# Editing a nanobody against the archaeal UPF0235 protein GKB99_04750

The target was the UPF0235 protein GKB99_04750 from Archaea: MKVINVRVVTNAKKNDISEEMGQIKVHLKAQAVGGKANKALIELLAKFFNVKKSDVKIIRGERSREKTIEVDIGDDYTANAEKARTYRPDSKL

The starting nanobody, numbered sequentially rather than by an antibody scheme, was: QVQLQESGGGLVQAGGSLRLSCTVSGRTSSRGALGWFRQAAGKGREFVAAMRLRNGNTYHTDSVKGRFTISKDSAKNTMYLQMNSLKPEDTAVYYCAHSPVYGSPGLIALYDNWGQGTQVTVSS

The predicted pose of the binder on its target:
């Protein structure tokens, strides 16, 4: 299990993940309405961590810009290929 | 648990070279990264270089690109940072760290395990 704290900014130009002063900042194109932002956040983090959407849970701050996220990454000792420029998942890989 | 111990720091004149070592004990995640970070006095900790463990791909921050090389000796469970053409602005405490996850190798919050740090001082 990995627990991270994120600050979410909605209605952004792009989906991305960055870090400011040791805090993970997430920009989402989605609007903060009808749970759309939370759904987009879970999808983005699942891609970022390379896990299923069901492995990503908002455990605190569901209605706040400041959220606590739990990610089930499991133990994995097997190496293989990777592609990772996930700070801008809408860009070319 | 993953434990990390840096060594190889010291005082060096500008233009000189130094090799840092990071001895890694415990099991690392194949989906993760090993990284080098540094912290100058009065500043925040910043990314220097990292290696993705899955494929050995390396990443360097722009200010050290071409001067610093990250490498690993798996037989010795040791990661290295070869620092060439050192400048006074490279003066900092250097840390090695392990992240168990995919993601940008420069995101400090992803790194769960940290060494105690080794001081590098570059004199004019």
């Amino acid at each position: 299990m990995k627990v991270i704290n994120v600050r979410v900014v909605t209605n952004a130009k792009k989906n991305d993940i960055s870090e400011e002063m040791g805090q993970i900042k997430v920009h989402l194109k989605a609007q903060a309405v009808g749970g759309k932002a939370n759904k987009a956040l879970i999808e983005l983090l699942a891609k970022f961590f390379n896990v299923k959407k069901s492995d990503v849970k908002i455990i605190r701050g569901e209605r706040s810009r400041e959220k606590t996220i739990e990610v089930d990454i499991g133990d994995d000792y097997t190496a293989n290929a990777e592609k990772a420029r996930t700070y801008r998942p809408d860009s070319k890989l | 648990q993953v434990q990390l111990q840096e060594s190889g720091g010291g005082l060096v004149q500008a233009g000189g070279s130094l090799r840092l070592s990071c001895t890694v004990s415990g099991r690392t995640s194949s989906r993760g990264a090993l990284g080098w970070f540094r912290q100058a006095a009065g500043k925040g900790r910043e990314f220097v270089a990292a290696m993705r463990l899955r494929n050995g791909n390396t990443y360097h921050t722009d200010s050290v690109k071409g001067r610093f090389t990250i490498s690993k000796d798996s037989a010795k469970n040791t990661m290295y940072l070869q620092m060439n053409s050192l400048k006074p602005e490279d003066t900092a405490v250097y840390y090695c760290a392990h992240s168990p996850v995919y993601g940008s190798p420069g995101l400090i919050a992803l790194y769960d395990n940290w060494g105690q740090g080794t001081q590098v001082t570059v004199s004019s």

All structures were computed, and every effect on binding was inferred from those models rather than measured.

1. The edit R54K, in the binder's CDR2, left predicted binding about the same. Lysine kept the positive charge of arginine on a smaller head group. Neither version could be placed reliably on the target, so there were no contacts to compare, and the starting design remained the running best.

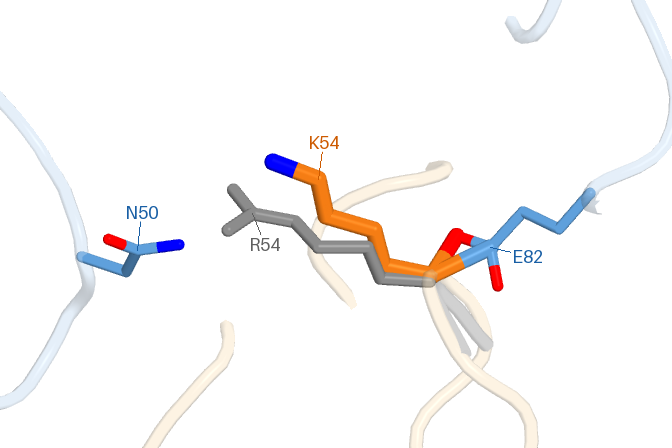
R54K is shown with target N50 and E82, with the old side chain in gray, the new one in orange and target residues in blue. The close-ups each come from a single predicted structure, whose polar contacts are dashed; the text follows the consensus of the predictions, so the two can differ.

2. G103L, in CDR3, gave a poorer predicted binder. It put a branched hydrophobic side chain where there had been none and restricted the backbone's freedom. With the binding geometry uncertain both before and after, the loss could not be traced to any contact, and the glycine stayed.

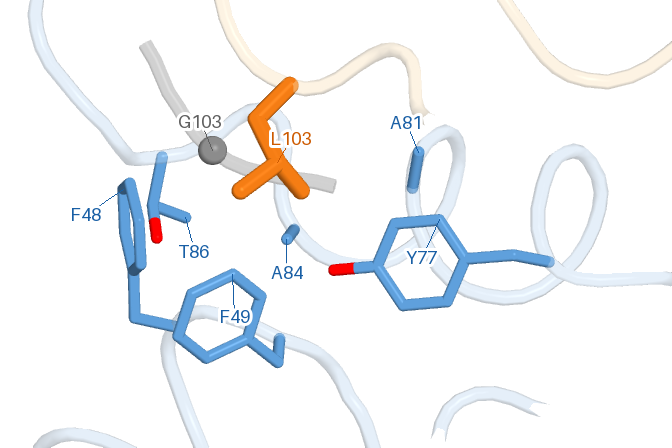
G103L is shown with target F48, F49, Y77, A81, A84 and T86.

3. With S104D, in CDR3, the design was predicted to bind better and became the running best. The complex now had a well-defined arrangement, in which binder D104 lay against F48 on a target helix. A carboxylate is not an obvious partner for a phenyl ring, so that contact hardly explained the gain. Aspartate may instead have favored a loop shape that fitted the target.

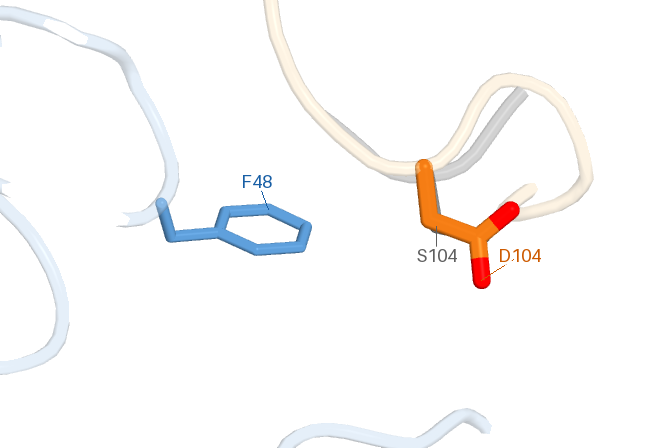
S104D is shown beside target F48.

4. L107Q, in CDR3, made predicted binding far weaker and was dropped. The leucine had rested against target E19, on a strand, and the helical F48, whereas the glutamine variant had no dependable placement. A polar amide was probably a poor substitute for hydrocarbon against the aromatic ring and the aliphatic stem of the glutamate.

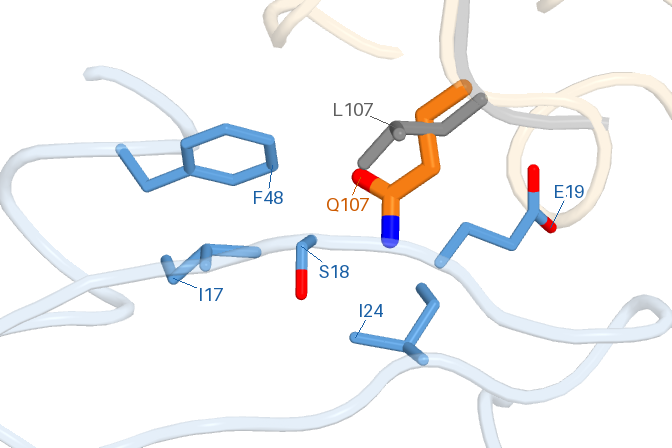
L107Q is overlaid on the earlier pose, with target I17, S18, E19, I24 and F48.

5. The CDR3 edit A109N ranked worse, and alanine was retained. Binder A109 had hydrogen-bonded through its backbone to target K2 and E19 while touching I24. Asparagine kept all of this and added hydrogen bonds to target E19 and the backbone of G22, but the binder moved. The extra bonds may not have repaid the cost of fitting a larger, polar group beside I24.

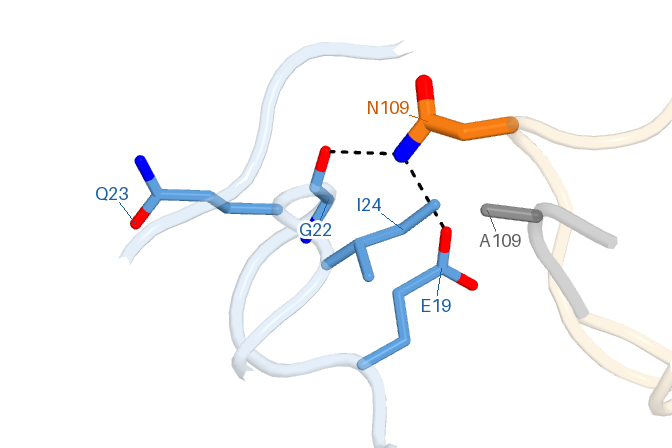
A109N is shown with target E19, G22, Q23 and I24.

6. Predicted affinity was far lower after Y111E, in CDR3, so the edit was discarded. The tyrosine had only grazed target K2, yet with glutamate the model no longer settled on a binding mode. So slight a contact did not account for the loss. The ring may have supported the binder's own loop, or the added negative charge may have been unfavorable.

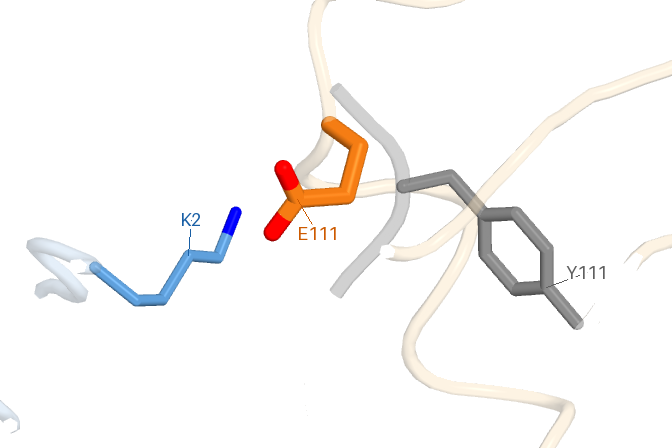
Y111E is overlaid on the earlier pose, with target K2.

7. A109D, in CDR3, was predicted to bind far worse and was not kept. Alanine's backbone bonds to target K2 and E19, and its contact with I24, gave way to an ill-defined complex. Aspartate is about the size of asparagine, so its heavier penalty suggested repulsion from target E19 on top of a preference for a small nonpolar side chain.

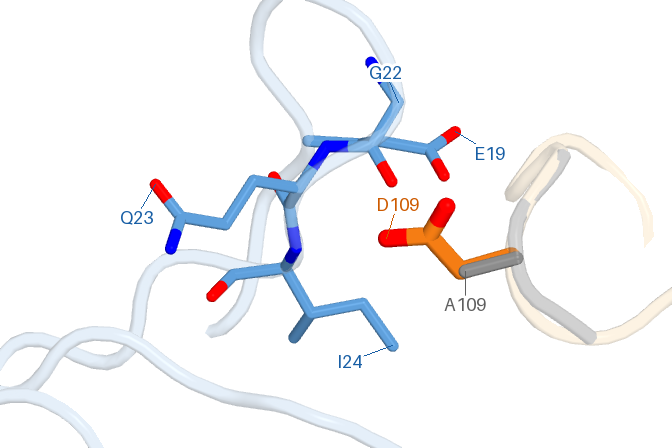
A109D is overlaid on the earlier pose, with target E19, G22, Q23 and I24.

8. R31N+I108L, in CDR1 and CDR3 respectively, ranked about level with the running best, which stayed as it was. Binder R31 had brushed target N50, V51, I73 and D76, while asparagine found no consistent partner. Binder position 108 kept its hydrogen bond to target E19, as might be expected of a main-chain bond when one aliphatic side chain replaces another.

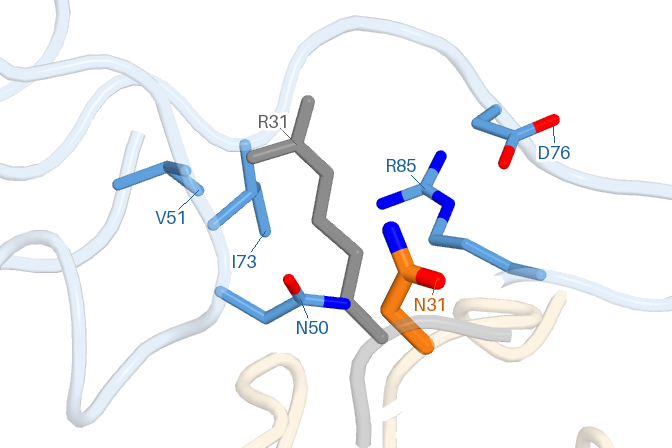
R31N is shown with target N50, V51, I73, D76 and R85.

9. S30E, in CDR1, made no appreciable difference to predicted affinity and was not carried forward. Neither serine nor glutamate held a lasting contact with the target, although the neighboring binder R31 came to rest on target I73. The new charge probably remained in solvent, where it would matter little.

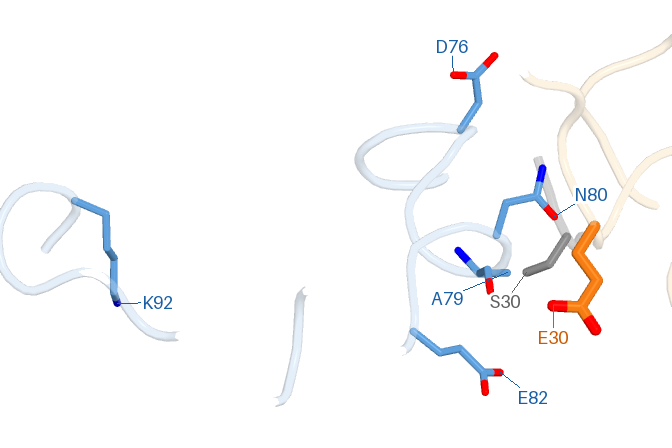
S30E is shown with target D76, A79, N80, E82 and K92.

10. D104E, in CDR3, produced a far poorer predicted binder, so aspartate stayed. Binder D104 had leaned on target F48, but the glutamate variant could not be positioned with any certainty. The charge was unchanged and the side chain only one methylene longer. The placement of the carboxylate may have mattered, though the contacts offered no firm explanation.

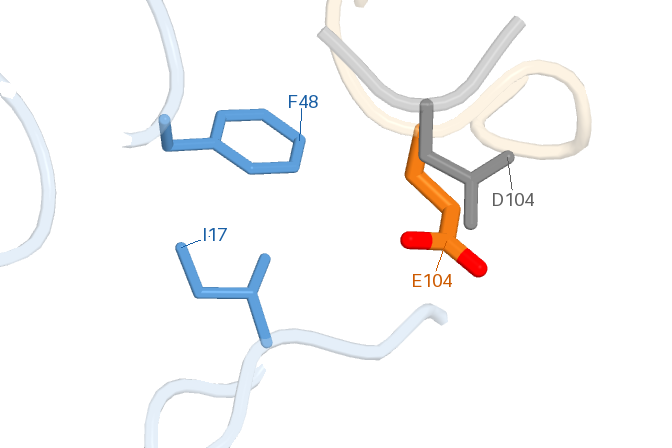
D104E is overlaid on the earlier pose, with target I17 and F48.

11. With Y102G+L107F, both in CDR3, predicted binding was far stronger, and the pair joined S104D in the running best. Binder Y102 had lain against target F49 and N50, whereas glycine only skimmed F48 and F49. Binder F107 kept leucine's contacts with target E19 and F48 and also reached I17, S18 and I24. The binder repositioned, and its G103 gained a main-chain hydrogen bond with the backbone of target F48. The larger ring plausibly filled the space between strands and helix while glycine let the loop approach, but neither edit was tested alone.

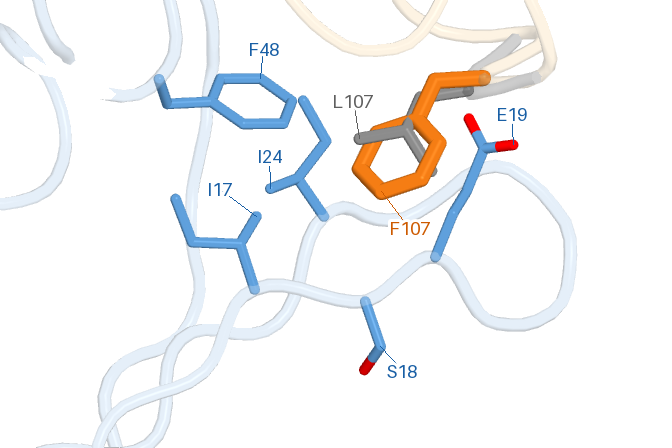
L107F is shown with target I17, S18, E19, I24 and F48.

12. After R27Y, in CDR1, the design ranked much as before, and the edit was left behind. Arginine had made only a glancing contact with target T78, while tyrosine lay along Y77, T78 and A79. As the complex adjusted, binder G26 formed a backbone-to-backbone hydrogen bond with target N80, and binder R54 a salt bridge with target D76. More contact with this stretch of the target brought no net predicted benefit.

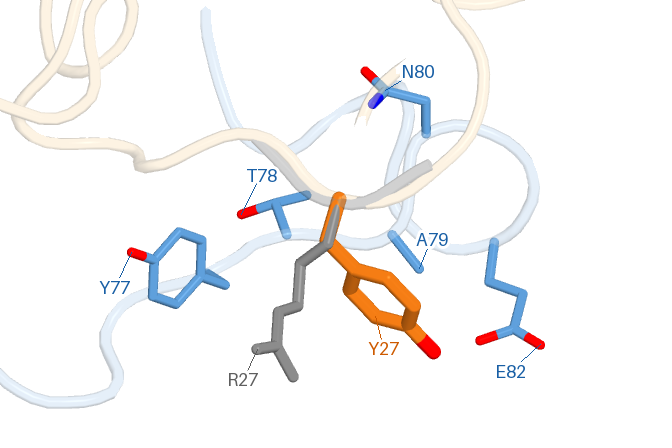
R27Y is shown with target Y77, T78, A79, N80 and E82.

13. The CDR3 edit G103V ranked far worse and was rejected. Valine made nonpolar contact with target F48 and F49, but glycine's hydrogen bond to the F48 backbone was gone. The binder moved, its L110 gaining a backbone hydrogen bond to target K2 while its D112 stopped packing against that lysine. Together with G103L in step 2, this suggested that a bulky side chain here interfered with the loop's shape or close approach.

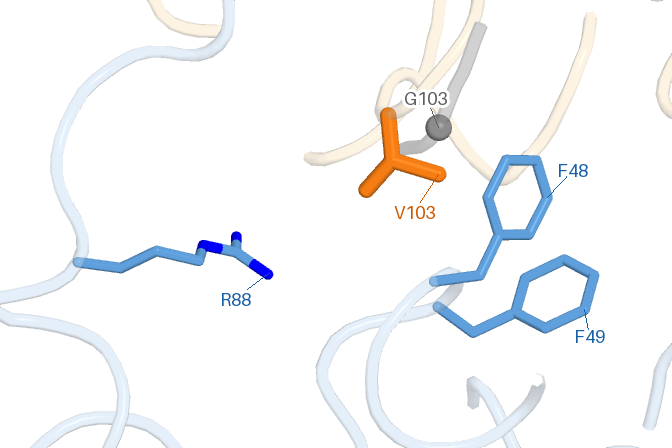
G103V is shown with target F48, F49 and R88.

14. G102Q+F107E, both in CDR3, gave far lower predicted affinity, and neither edit was kept. Binder G102 had lightly touched target F48 and F49, and F107 had covered the patch around I17, I24 and F48. The variant had no trustworthy binding mode. A carboxylate on that hydrophobic patch, next to target E19, was a likely problem, but its effect could not be separated from the loss of glycine.

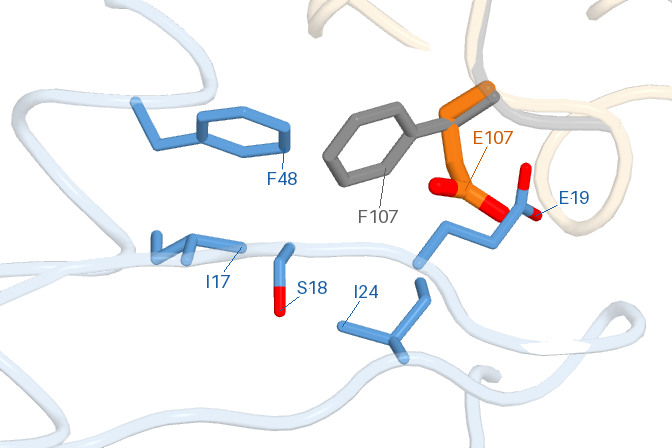
F107E is overlaid on the earlier pose, with target I17, S18, E19, I24 and F48.

15. R54K+D112S, in CDR2 and CDR3, was predicted to bind about as well as the running best and did not replace it. Binder position 54 traded a marginal contact with target N50 for one with E82. Binder D112 had packed against target K2 and formed a salt bridge with it, where serine offered a hydrogen bond. In the altered pose, binder V101 also reached target V71. The salt bridge thus seemed replaceable, at least in this combination.

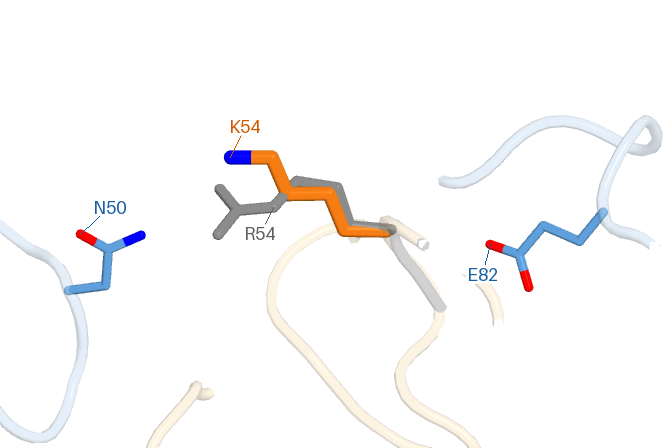
R54K is shown with target N50 and E82.

16. Predicted binding was weaker with F107Y, in CDR3, so phenylalanine remained. Tyrosine still lay against target S18, E19, I24 and F48, but the packing against I17 became a hydrogen bond to its backbone, and the binder shifted. Accommodating the hydroxyl and stripping it of water may have cost more than that bond returned.

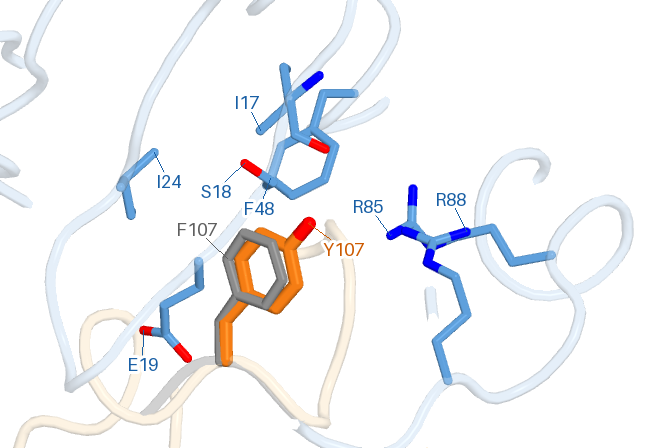
F107Y is shown with target residues including I17, S18, E19, I24 and F48.

17. G106S, in CDR3, yielded a better predicted binder, which became the running best. Serine, like glycine, made only faint contact with target E19, so direct interactions did not explain the gain. The binder did settle differently, and a less flexible residue may have steadied the loop next to its F107.

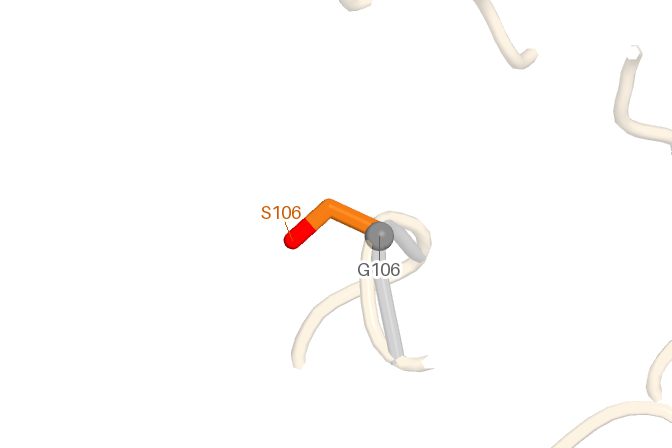
G106S is shown with no target residue near enough to be drawn.

18. V101I+D104R, both in CDR3, left predicted affinity essentially unchanged and was not adopted. Isoleucine kept valine's contacts with target K2, F49 and I73 and added V71. Arginine still lay against target F48 and also hydrogen-bonded to the backbone of I17. The pose changed, and binder T28 gained a hydrogen bond to the backbone of target T78. In this setting, binder position 104 apparently required neither a short side chain nor a negative charge.

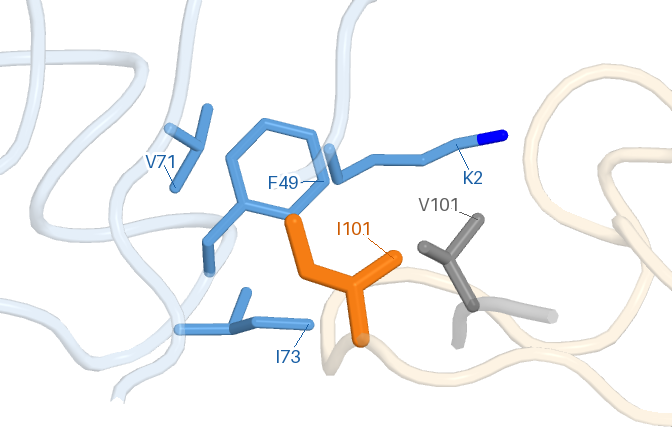
V101I is shown with target K2, F49, V71 and I73.

The best design overall came from step 17 and carried Y102G+S104D+G106S+L107F. It ranked far better than the start and had a confidently modelled interface. Its sequence was: QVQLQESGGGLVQAGGSLRLSCTVSGRTSSRGALGWFRQAAGKGREFVAAMRLRNGNTYHTDSVKGRFTISKDSAKNTMYLQMNSLKPEDTAVYYCAHSPVGGDPSFIALYDNWGQGTQVTVSS

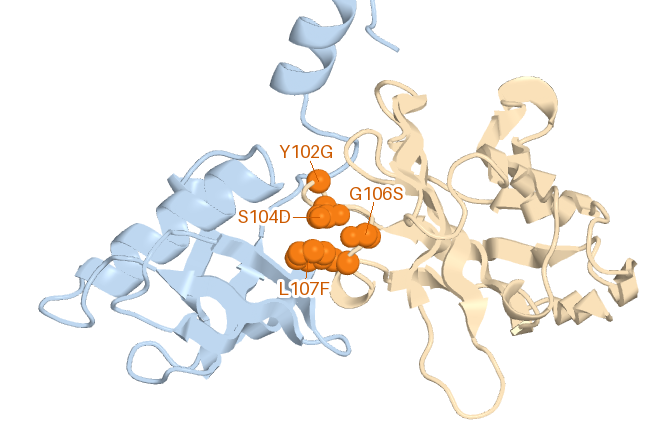
The whole final complex is shown with the target in pale blue, the binder in pale orange and the side chains that differ from the start as orange spheres.

The predictions favored a binder that laid CDR3 across the target's strand residues K2, I17 to E19 and I24 and its helical F48 and F49. The preferred design had phenylalanine at binder position 107, spanning strands and helix, together with glycine at 102. Aliphatic side chains at binder 101 and 110 covered target F49, with V101 also reaching K2 and I73. From CDR1, binder S29 rested on target Y77, and binder R31 hydrogen-bonded to the backbone of target N50.

Much of the polar recognition ran through the binder's main chain: G103 bonded to target F48, I108 to E19, and A109 to K2 and E19. The models favored glycine at binder position 103 and alanine at 109, along with serine at 106 and tyrosine at 111 despite their sparse contacts. Aspartate suited position 104 and paired with target K2 from position 112, although arginine and serine, respectively, were tolerated within double edits.

The predictions disfavored bulk at binder position 103, polar groups at 107, asparagine or aspartate at 109, and glutamate at 104 or 111. Extra hydrogen bonds and wider CDR1 contact did not by themselves bring stronger predicted binding, which seemed to depend more on the close fit of CDR3.